# Substitutions in a nanobody against Shigella flexneri tRNA-specific adenosine deaminase

A lone tryptophan lay on a strand at the binding site, among arginines and beside a helix bearing nonpolar side chains. The site belonged to the CMP/dCMP-type deaminase domain of tRNA-specific adenosine deaminase from Shigella flexneri, and the binder was a nanobody (VHH). All structures and binding outcomes here were predicted by computer, and none was measured.

Target sequence: FSHEYWMRHALTLAKRAWDEREVPVGAVLVHNNRVIGEGWNRPIGRHDPTAHAEIMALRQGGLVMQNYRLIDATLYVTLEPCVMCAGAMIHSRIGRVVFGARDAKTGAAGSL

Starting nanobody: EVQVVESGGGLVQPGGSLRLSCAASGFTDPFDLYVIGWYRQAPGNQHERVAIIMITGYTDYPDSVKGRFTISRDNAKNTGYLQMNSLKSEDTAVYYCATFNFSGDDDEEEYWGQGTQVTVSS

This is the structural model for those sequences.
Amino acid sequence: FSHEYWMRHALTLAKRAWDEREVPVGAVLVHNNRVIGEGWNRPIGRHDPTAHAEIMALRQGGLVMQNYRLIDATLYVTLEPCVMCAGAMIHSRIGRVVFGARDAKTGAAGSL
Amino acid sequence: EVQVVESGGGLVQPGGSLRLSCAASGFTDPFDLYVIGWYRQAPGNQHERVAIIMITGYTDYPDSVKGRFTISRDNAKNTGYLQMNSLKSEDTAVYYCATFNFSGDDDEEEYWGQGTQVTVSS
Repeated sequence: FSHEYWMRHALTLAKRAWDEREVPVGAVLVHNNRVIGEGWNRPIGRHDPTAHAEIMALRQGGLVMQNYRLIDATLYVTLEPCVMCAGAMIHSRIGRVVFGARDAKTGAAGSL
Repeated sequence: EVQVVESGGGLVQPGGSLRLSCAASGFTDPFDLYVIGWYRQAPGNQHERVAIIMITGYTDYPDSVKGRFTISRDNAKNTGYLQMNSLKSEDTAVYYCATFNFSGDDDEEEYWGQGTQVTVSS
């Protein structure tokens, strides 16, 4: 499976955020070519300013794996992560992050 | 109160089939926002994930059960299923259903059933 394959999965989650009237960000956490976490942006619907796609995917991955060690996992996210999400990625010890083209974001997400 | 209850376990001969059900109730969010997983534990062993169905419908299985076990869900009935075919003695375990949600509307991110015994023997 390629990075493009996993990013396409993340884009379907971004579309879900769009349909829910959120900033359209999606994230997929992958370990050994298997999905272990899925997330999409929901800060408005959850009334939670930290409810970002990346945080959702990381939390889900820990629950699915029943293990906080996410070593060698790759997080795919449709938009460059914010400072909060970058910090969460460091603490989660994931192996790498891949983020998508800026146009998947429609120019909206940047500095919010 | 959120509850997750397994059913469908029992005694079956090698080569037989069982269908486990995972009935969920009391969830605040729509059920399709939950990941459903099946986990098993035999005496003296660590627990093992045997099936997962993600929010998008993506499913995954370990090699030990791939091709024999199938996870599915009926979101209208708030129920997950594990179809277990071609059962072997090494499948004997207590099977647990788990649901994972991070919407923030429920008190917890994970809910587990109490387990249902599956025994495969002659």

Numbering ran sequentially along each chain, without an antibody scheme, and residues are the binder's unless marked as the target's. In the starting model, CDR2 lay along target residues R34 to W40, while CDR3 and the framework met the helix carrying target R59, Q60, L63 and V64. Each candidate was built from the current lead, initially this design, and compared with it.

1. Y58D and D60Q replaced a tyrosine that lay against target V35 and an aspartate that formed a salt bridge with target R34. The prediction was essentially unchanged, and neither was kept. D58 hydrogen-bonded to target H9 but sat near the like charge of target E38, while Q60 took over the tyrosine's bond to the target V35 backbone. Gains and losses may have cancelled.

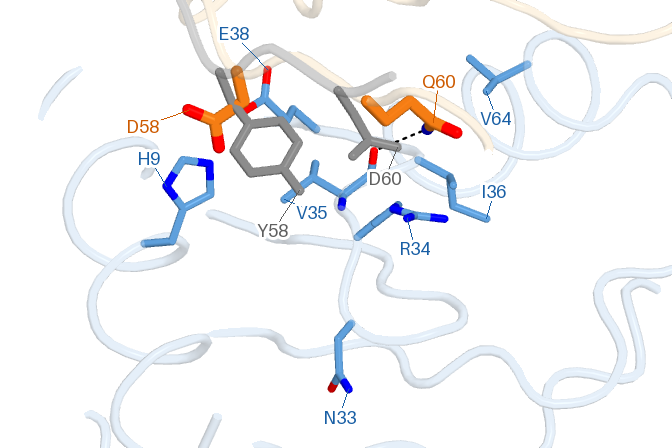
Y58D and D60Q near target H9, R34, V35 and E38, with old side chains gray, new ones orange and target residues blue. Only one of the repeated predictions is pictured each time, with dashes for its possible hydrogen bonds; the text follows the consensus of the predictions, so the two can differ.

2. M54K changed a CDR2 methionine nestled against target V35, I36, G37, E38 and Q60. The calculation strongly disfavored it. No reliable binding mode emerged, plausibly because lysine's charge was costly to bury in so enclosed a spot.

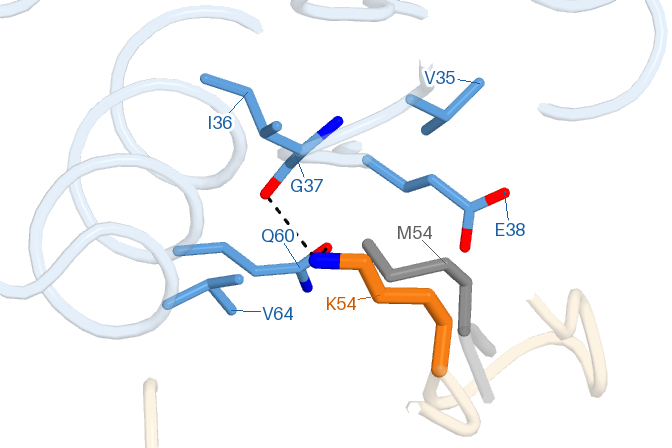
M54K among target V35, I36, G37, E38 and Q60.

3. D32E, V35Q, T56S and S103A spanned all three CDRs. D32 had paired with target R16, V35 had touched target Q60, T56 had met target H9, L13 and E38, and the S103 backbone had bonded to target R46. The candidate came out far behind in the prediction. It could not be placed with confidence, and no single substitution could be blamed.

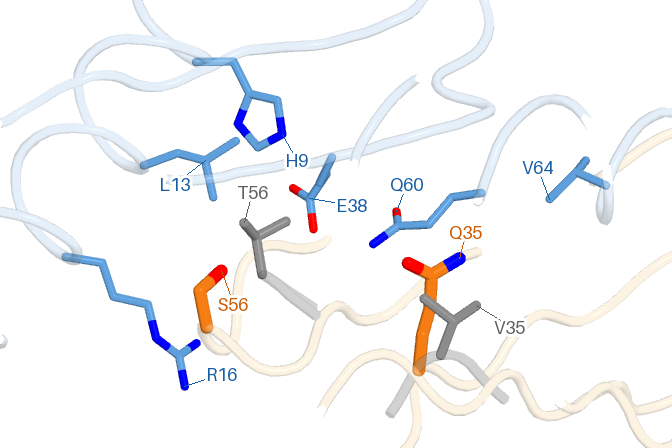
T56S and V35Q with target H9, L13, E38 and Q60.

4. I55L, F102I, S103A and E110D came next. I55 had contacted target E38 and W40, F102 target R46 and Q60, S103 target R46, and E110 target L63. This candidate outperformed the start in silico and became the current lead. I102 settled against target M56, R59 and L63, the other three kept their contacts, and D105 gained a salt bridge to target R46. A branched aliphatic side chain may have fitted the helix better, though its effect was not isolated.

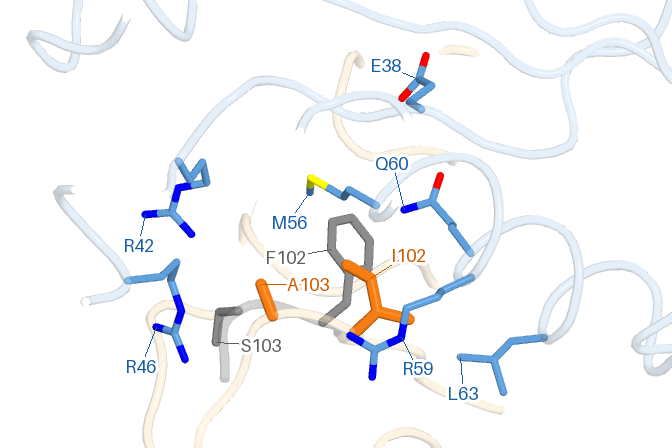
F102I and S103A with target R46, M56, R59 and L63.

5. D32E lengthened a CDR1 aspartate that now only grazed target R16. It probably underperformed in silico and was dropped. E32 found no lasting partner, and although I102 gained a backbone bond, Y58, Y61 and D105 lost contacts, perhaps through a small shift of the binder.

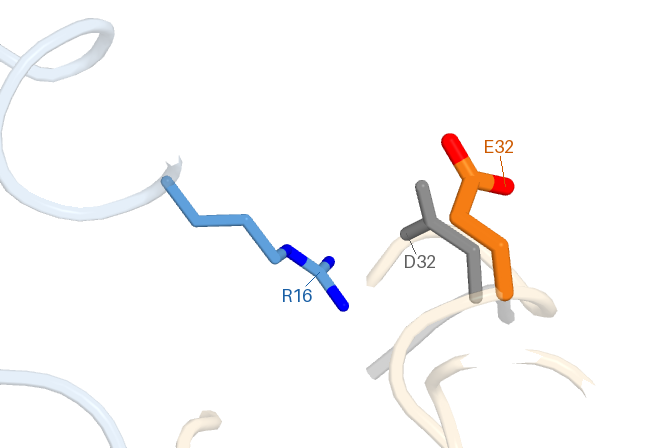
D32E beside target R16.

6. G104W replaced a CDR3 glycine that brushed target R46. The prediction put it far behind the current lead. No dependable complex was modelled, suggesting that the loop needed glycine's flexibility or lacked room for an indole ring.

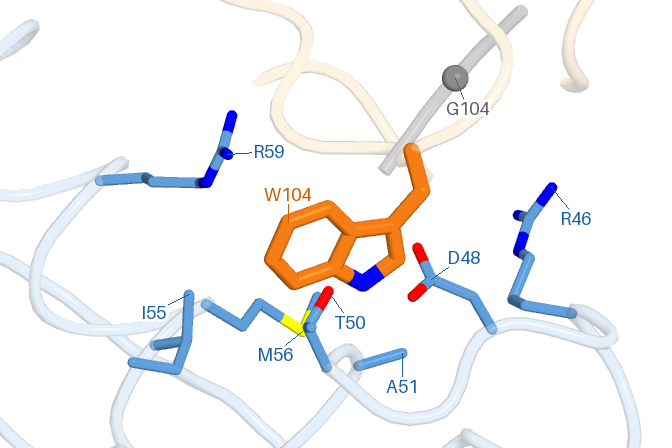
G104W with target R46, D48, M56 and R59.

7. V35Q, F100K, I102F and A103F altered residues that had touched, respectively, target Q60; L63 and V64; M56, R59 and L63; and R46. The set was heavily disfavored by the calculation. Its placement was uncertain, but a charge on the nonpolar patch and extra bulk in CDR3 were both possible causes.

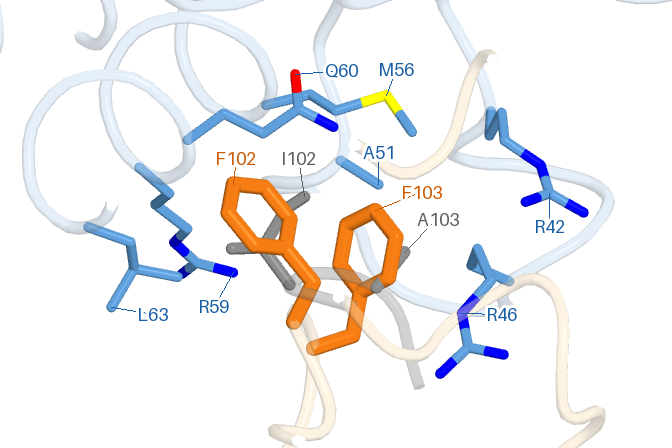
I102F and A103F with target R42, R46, M56 and L63.

8. L55S and D110E changed a leucine that rested on target W40, its backbone bonded to target E38, and an aspartate against target L63. The pair underperformed in silico. S55 only skimmed the target, and neighboring M54 and T56 lost some packing, although E110 added a hydrogen bond to target Q66. Uncovering the tryptophan seemed the likelier cause, but neither substitution was tried alone.

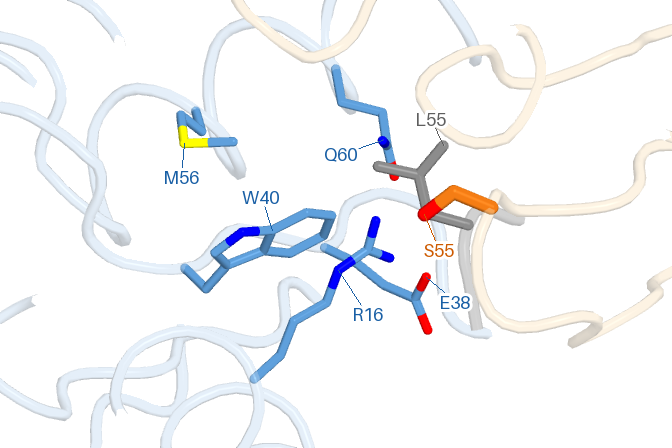
L55S with target R16, E38 and W40.

9. E109D shortened the CDR3 side chain that formed a salt bridge with target R59. It came out slightly ahead in the prediction and was carried forward. The bridge persisted and no new contact explained the gain, though a shorter side chain may have given up less freedom on pairing.

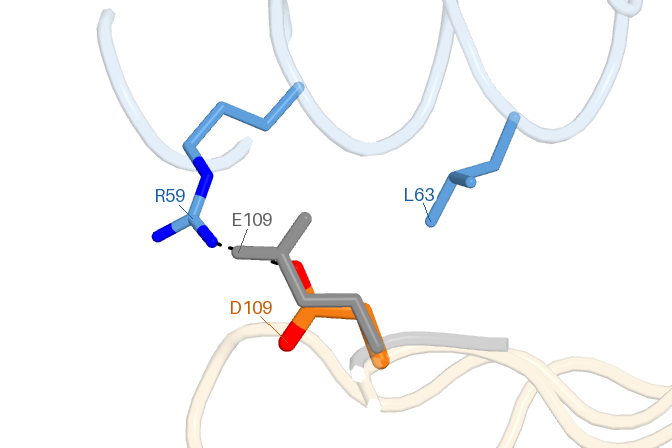
E109D with target R59 and L63.

10. M54K, D60W, F100W and I102L were combined. M54 had lain on the target strand, D60 had paired with target R34, and F100 and I102 had covered the target helix. The calculation disfavored this candidate by a wide margin. No trustworthy arrangement resulted, and M54K, which had done the same alone, may have been enough to cause this.

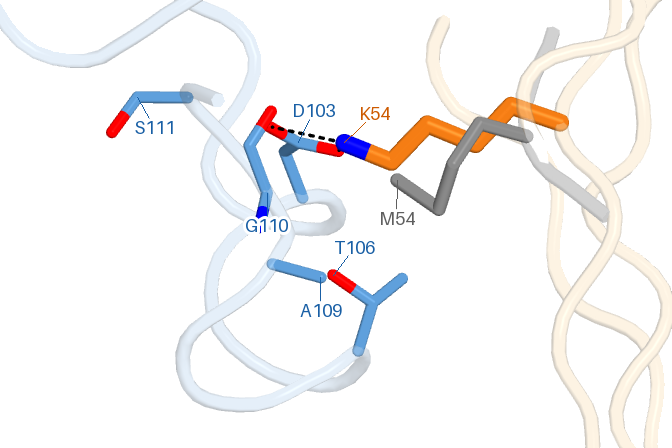
M54K with target D103, T106 and A109, the earlier binder superimposed on the new pose.

11. D29E and E108L changed residues in CDR1 and CDR3 that had no stable contact with the target. The candidate underperformed badly in silico. The model gave no convincing pose, and lost direct contacts could not explain why.

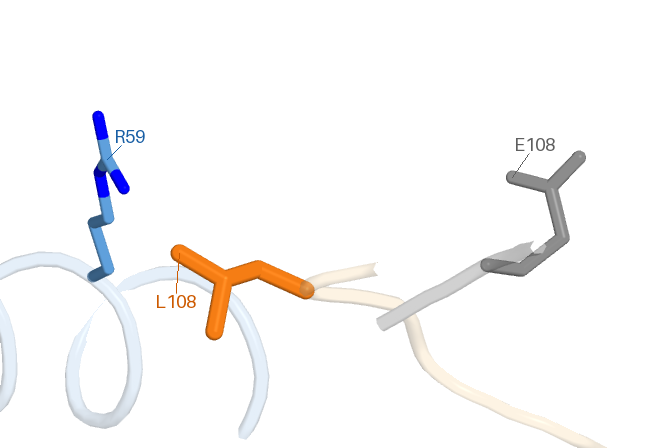
E108L near target R59, the earlier binder superimposed on the new pose.

12. P30D and E108L likewise replaced two residues without a regular target partner. They came out far behind in the prediction. D30 stayed free, while L108 leaned on target R59 and L63, and framework Y39 and R49 lost their hydrogen bonds to the target V64 backbone. The leucine may have drawn CDR3 into a new arrangement at the framework's expense.

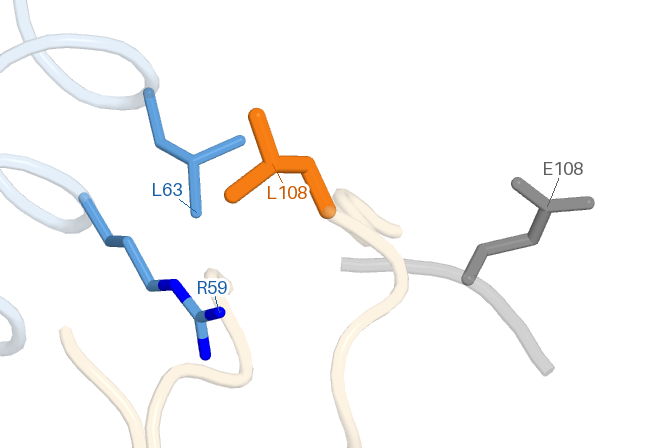
E108L with target R59 and L63, the earlier binder superimposed on the new pose.

13. D29E and P30D brought together the two CDR1 substitutions, at positions lacking steady contacts. The candidate drew level in the prediction and was not adopted. Neither new residue engaged the target. Their tolerance here pointed to E108L as the likely source of the previous two setbacks.

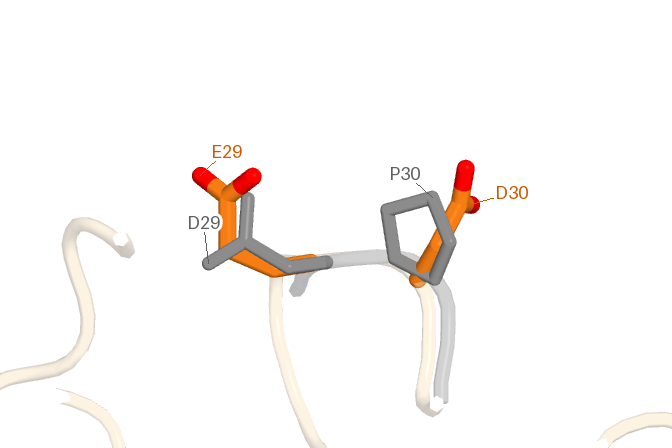
D29E and P30D, with no target residue near enough to draw.

14. V35Q, M54L, I102F and A103F were tried together. V35 and I102 had touched the target helix, M54 mainly the strand, and A103 target R42, R46 and M56. The calculation strongly disfavored the result. No pose was reliable; crowding by two added rings was one possibility, but the effects could not be separated.

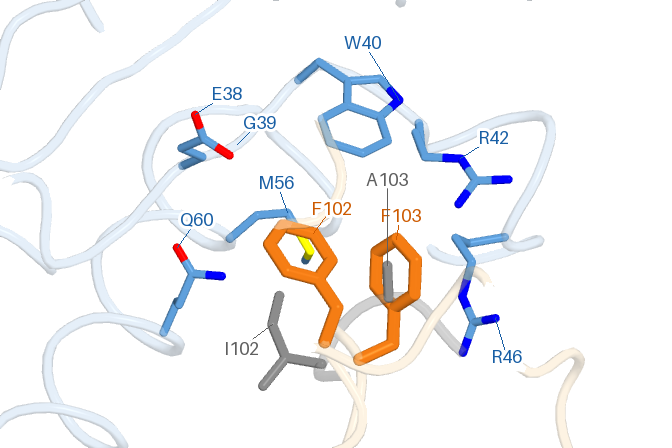
I102F and A103F with target W40, R42, R46 and M56.

15. D107P replaced a CDR3 aspartate that held no persistent target contact. It made little difference in silico, and the current lead stood. A103 gained packing against target R42, but the proline itself found no partner, which may explain why it was tolerated.

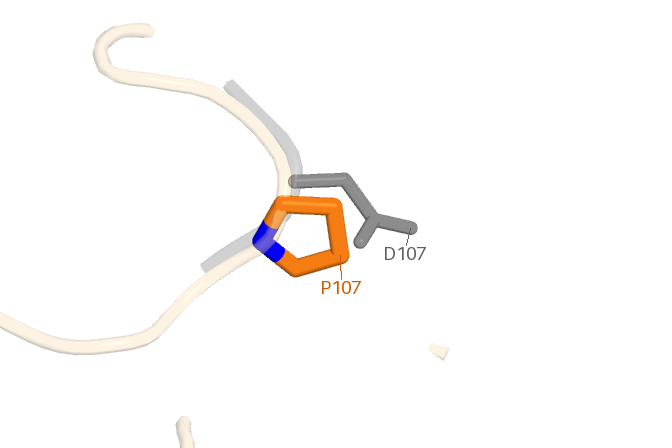
D107P, with no target residue within drawing range.

16. D29E and D107P were paired, again at positions without lasting contacts. The calculation slightly favored the combination, which became the current lead. Neither new residue engaged the target, and M54 lost its contact with target Q60, so the contacts did not account for the gain. A subtle change in loop shape was possible.

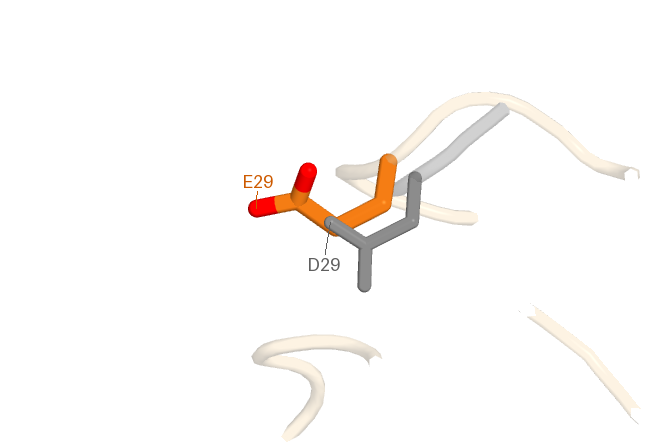
D29E, with no target residue close enough to show.

17. V35Q, M54G, T56S and I102F affected both halves of the interface. V35 and I102 had shared the helix around target Q60, M54 had covered target V35, I36 and E38, and T56 had met target L13 and E38. This candidate fell far behind in the prediction. It had no credible placement, possibly because glycine left a cavity, although any of the four could have contributed.

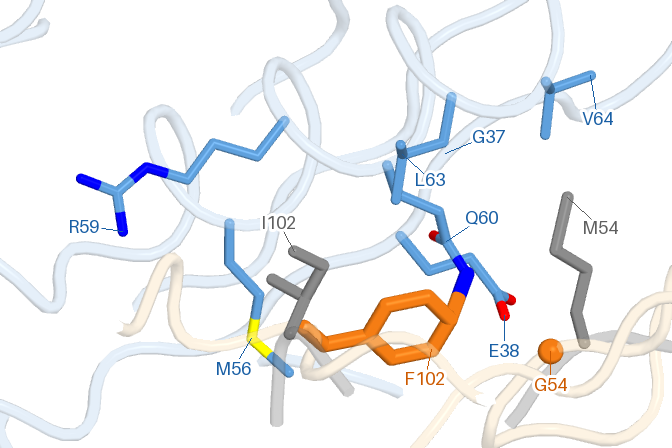
I102F and M54G with target G37, E38, M56, R59 and Q60.

The best design was candidate 16, carrying D29E, I55L, F102I, S103A, D107P, E109D and E110D. It came out far ahead of the start in the prediction, with moderate confidence in its modelled interface.

Final nanobody: EVQVVESGGGLVQPGGSLRLSCAASGFTEPFDLYVIGWYRQAPGNQHERVAIIMLTGYTDYPDSVKGRFTISRDNAKNTGYLQMNSLKSEDTAVYYCATFNIAGDDPEDDYWGQGTQVTVSS

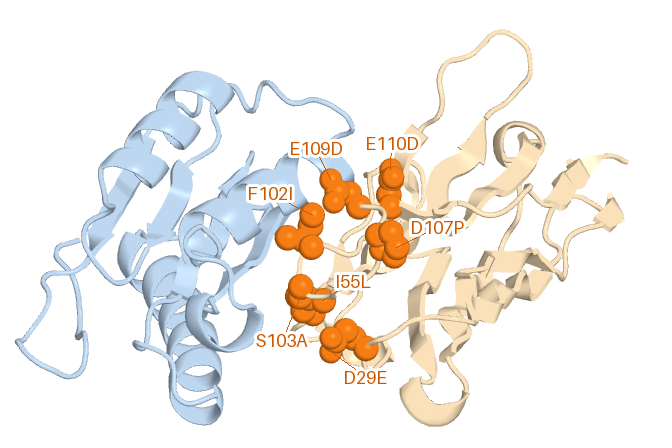
The final complex, with the target pale blue, the binder pale orange and side chains that differ from the start as orange spheres.

Along the target strand, the predictions favored methionine at binder position 54 and a sizeable aliphatic residue at 55, which joined L33 on target W40. Hydrogen bonds ran from T56 to target E38 and from Y58 to the target V35 backbone, while D60 and D63 paired with target R34. Positions 58 and 60 tolerated one joint exchange.

On the target helix, the favored designs placed nonpolar F100 over target L63 and V64, I102 over target M56, R59, Q60 and L63, and V35 against target Q60. Framework Y39 and R49 held the target V64 backbone. Small residues at 103 and 104 offered backbone bonds to target R42 and R46, and aspartates at 105 and 109 paired with target R46 and R59.

The predictions argued against lysine at 54, tryptophan at 104, probably glutamate at 32 and, by inference, leucine at 108. L55S, V35Q, A103F and replacements of F100 appeared only in disfavored combinations, so they warranted caution without being individually ruled out.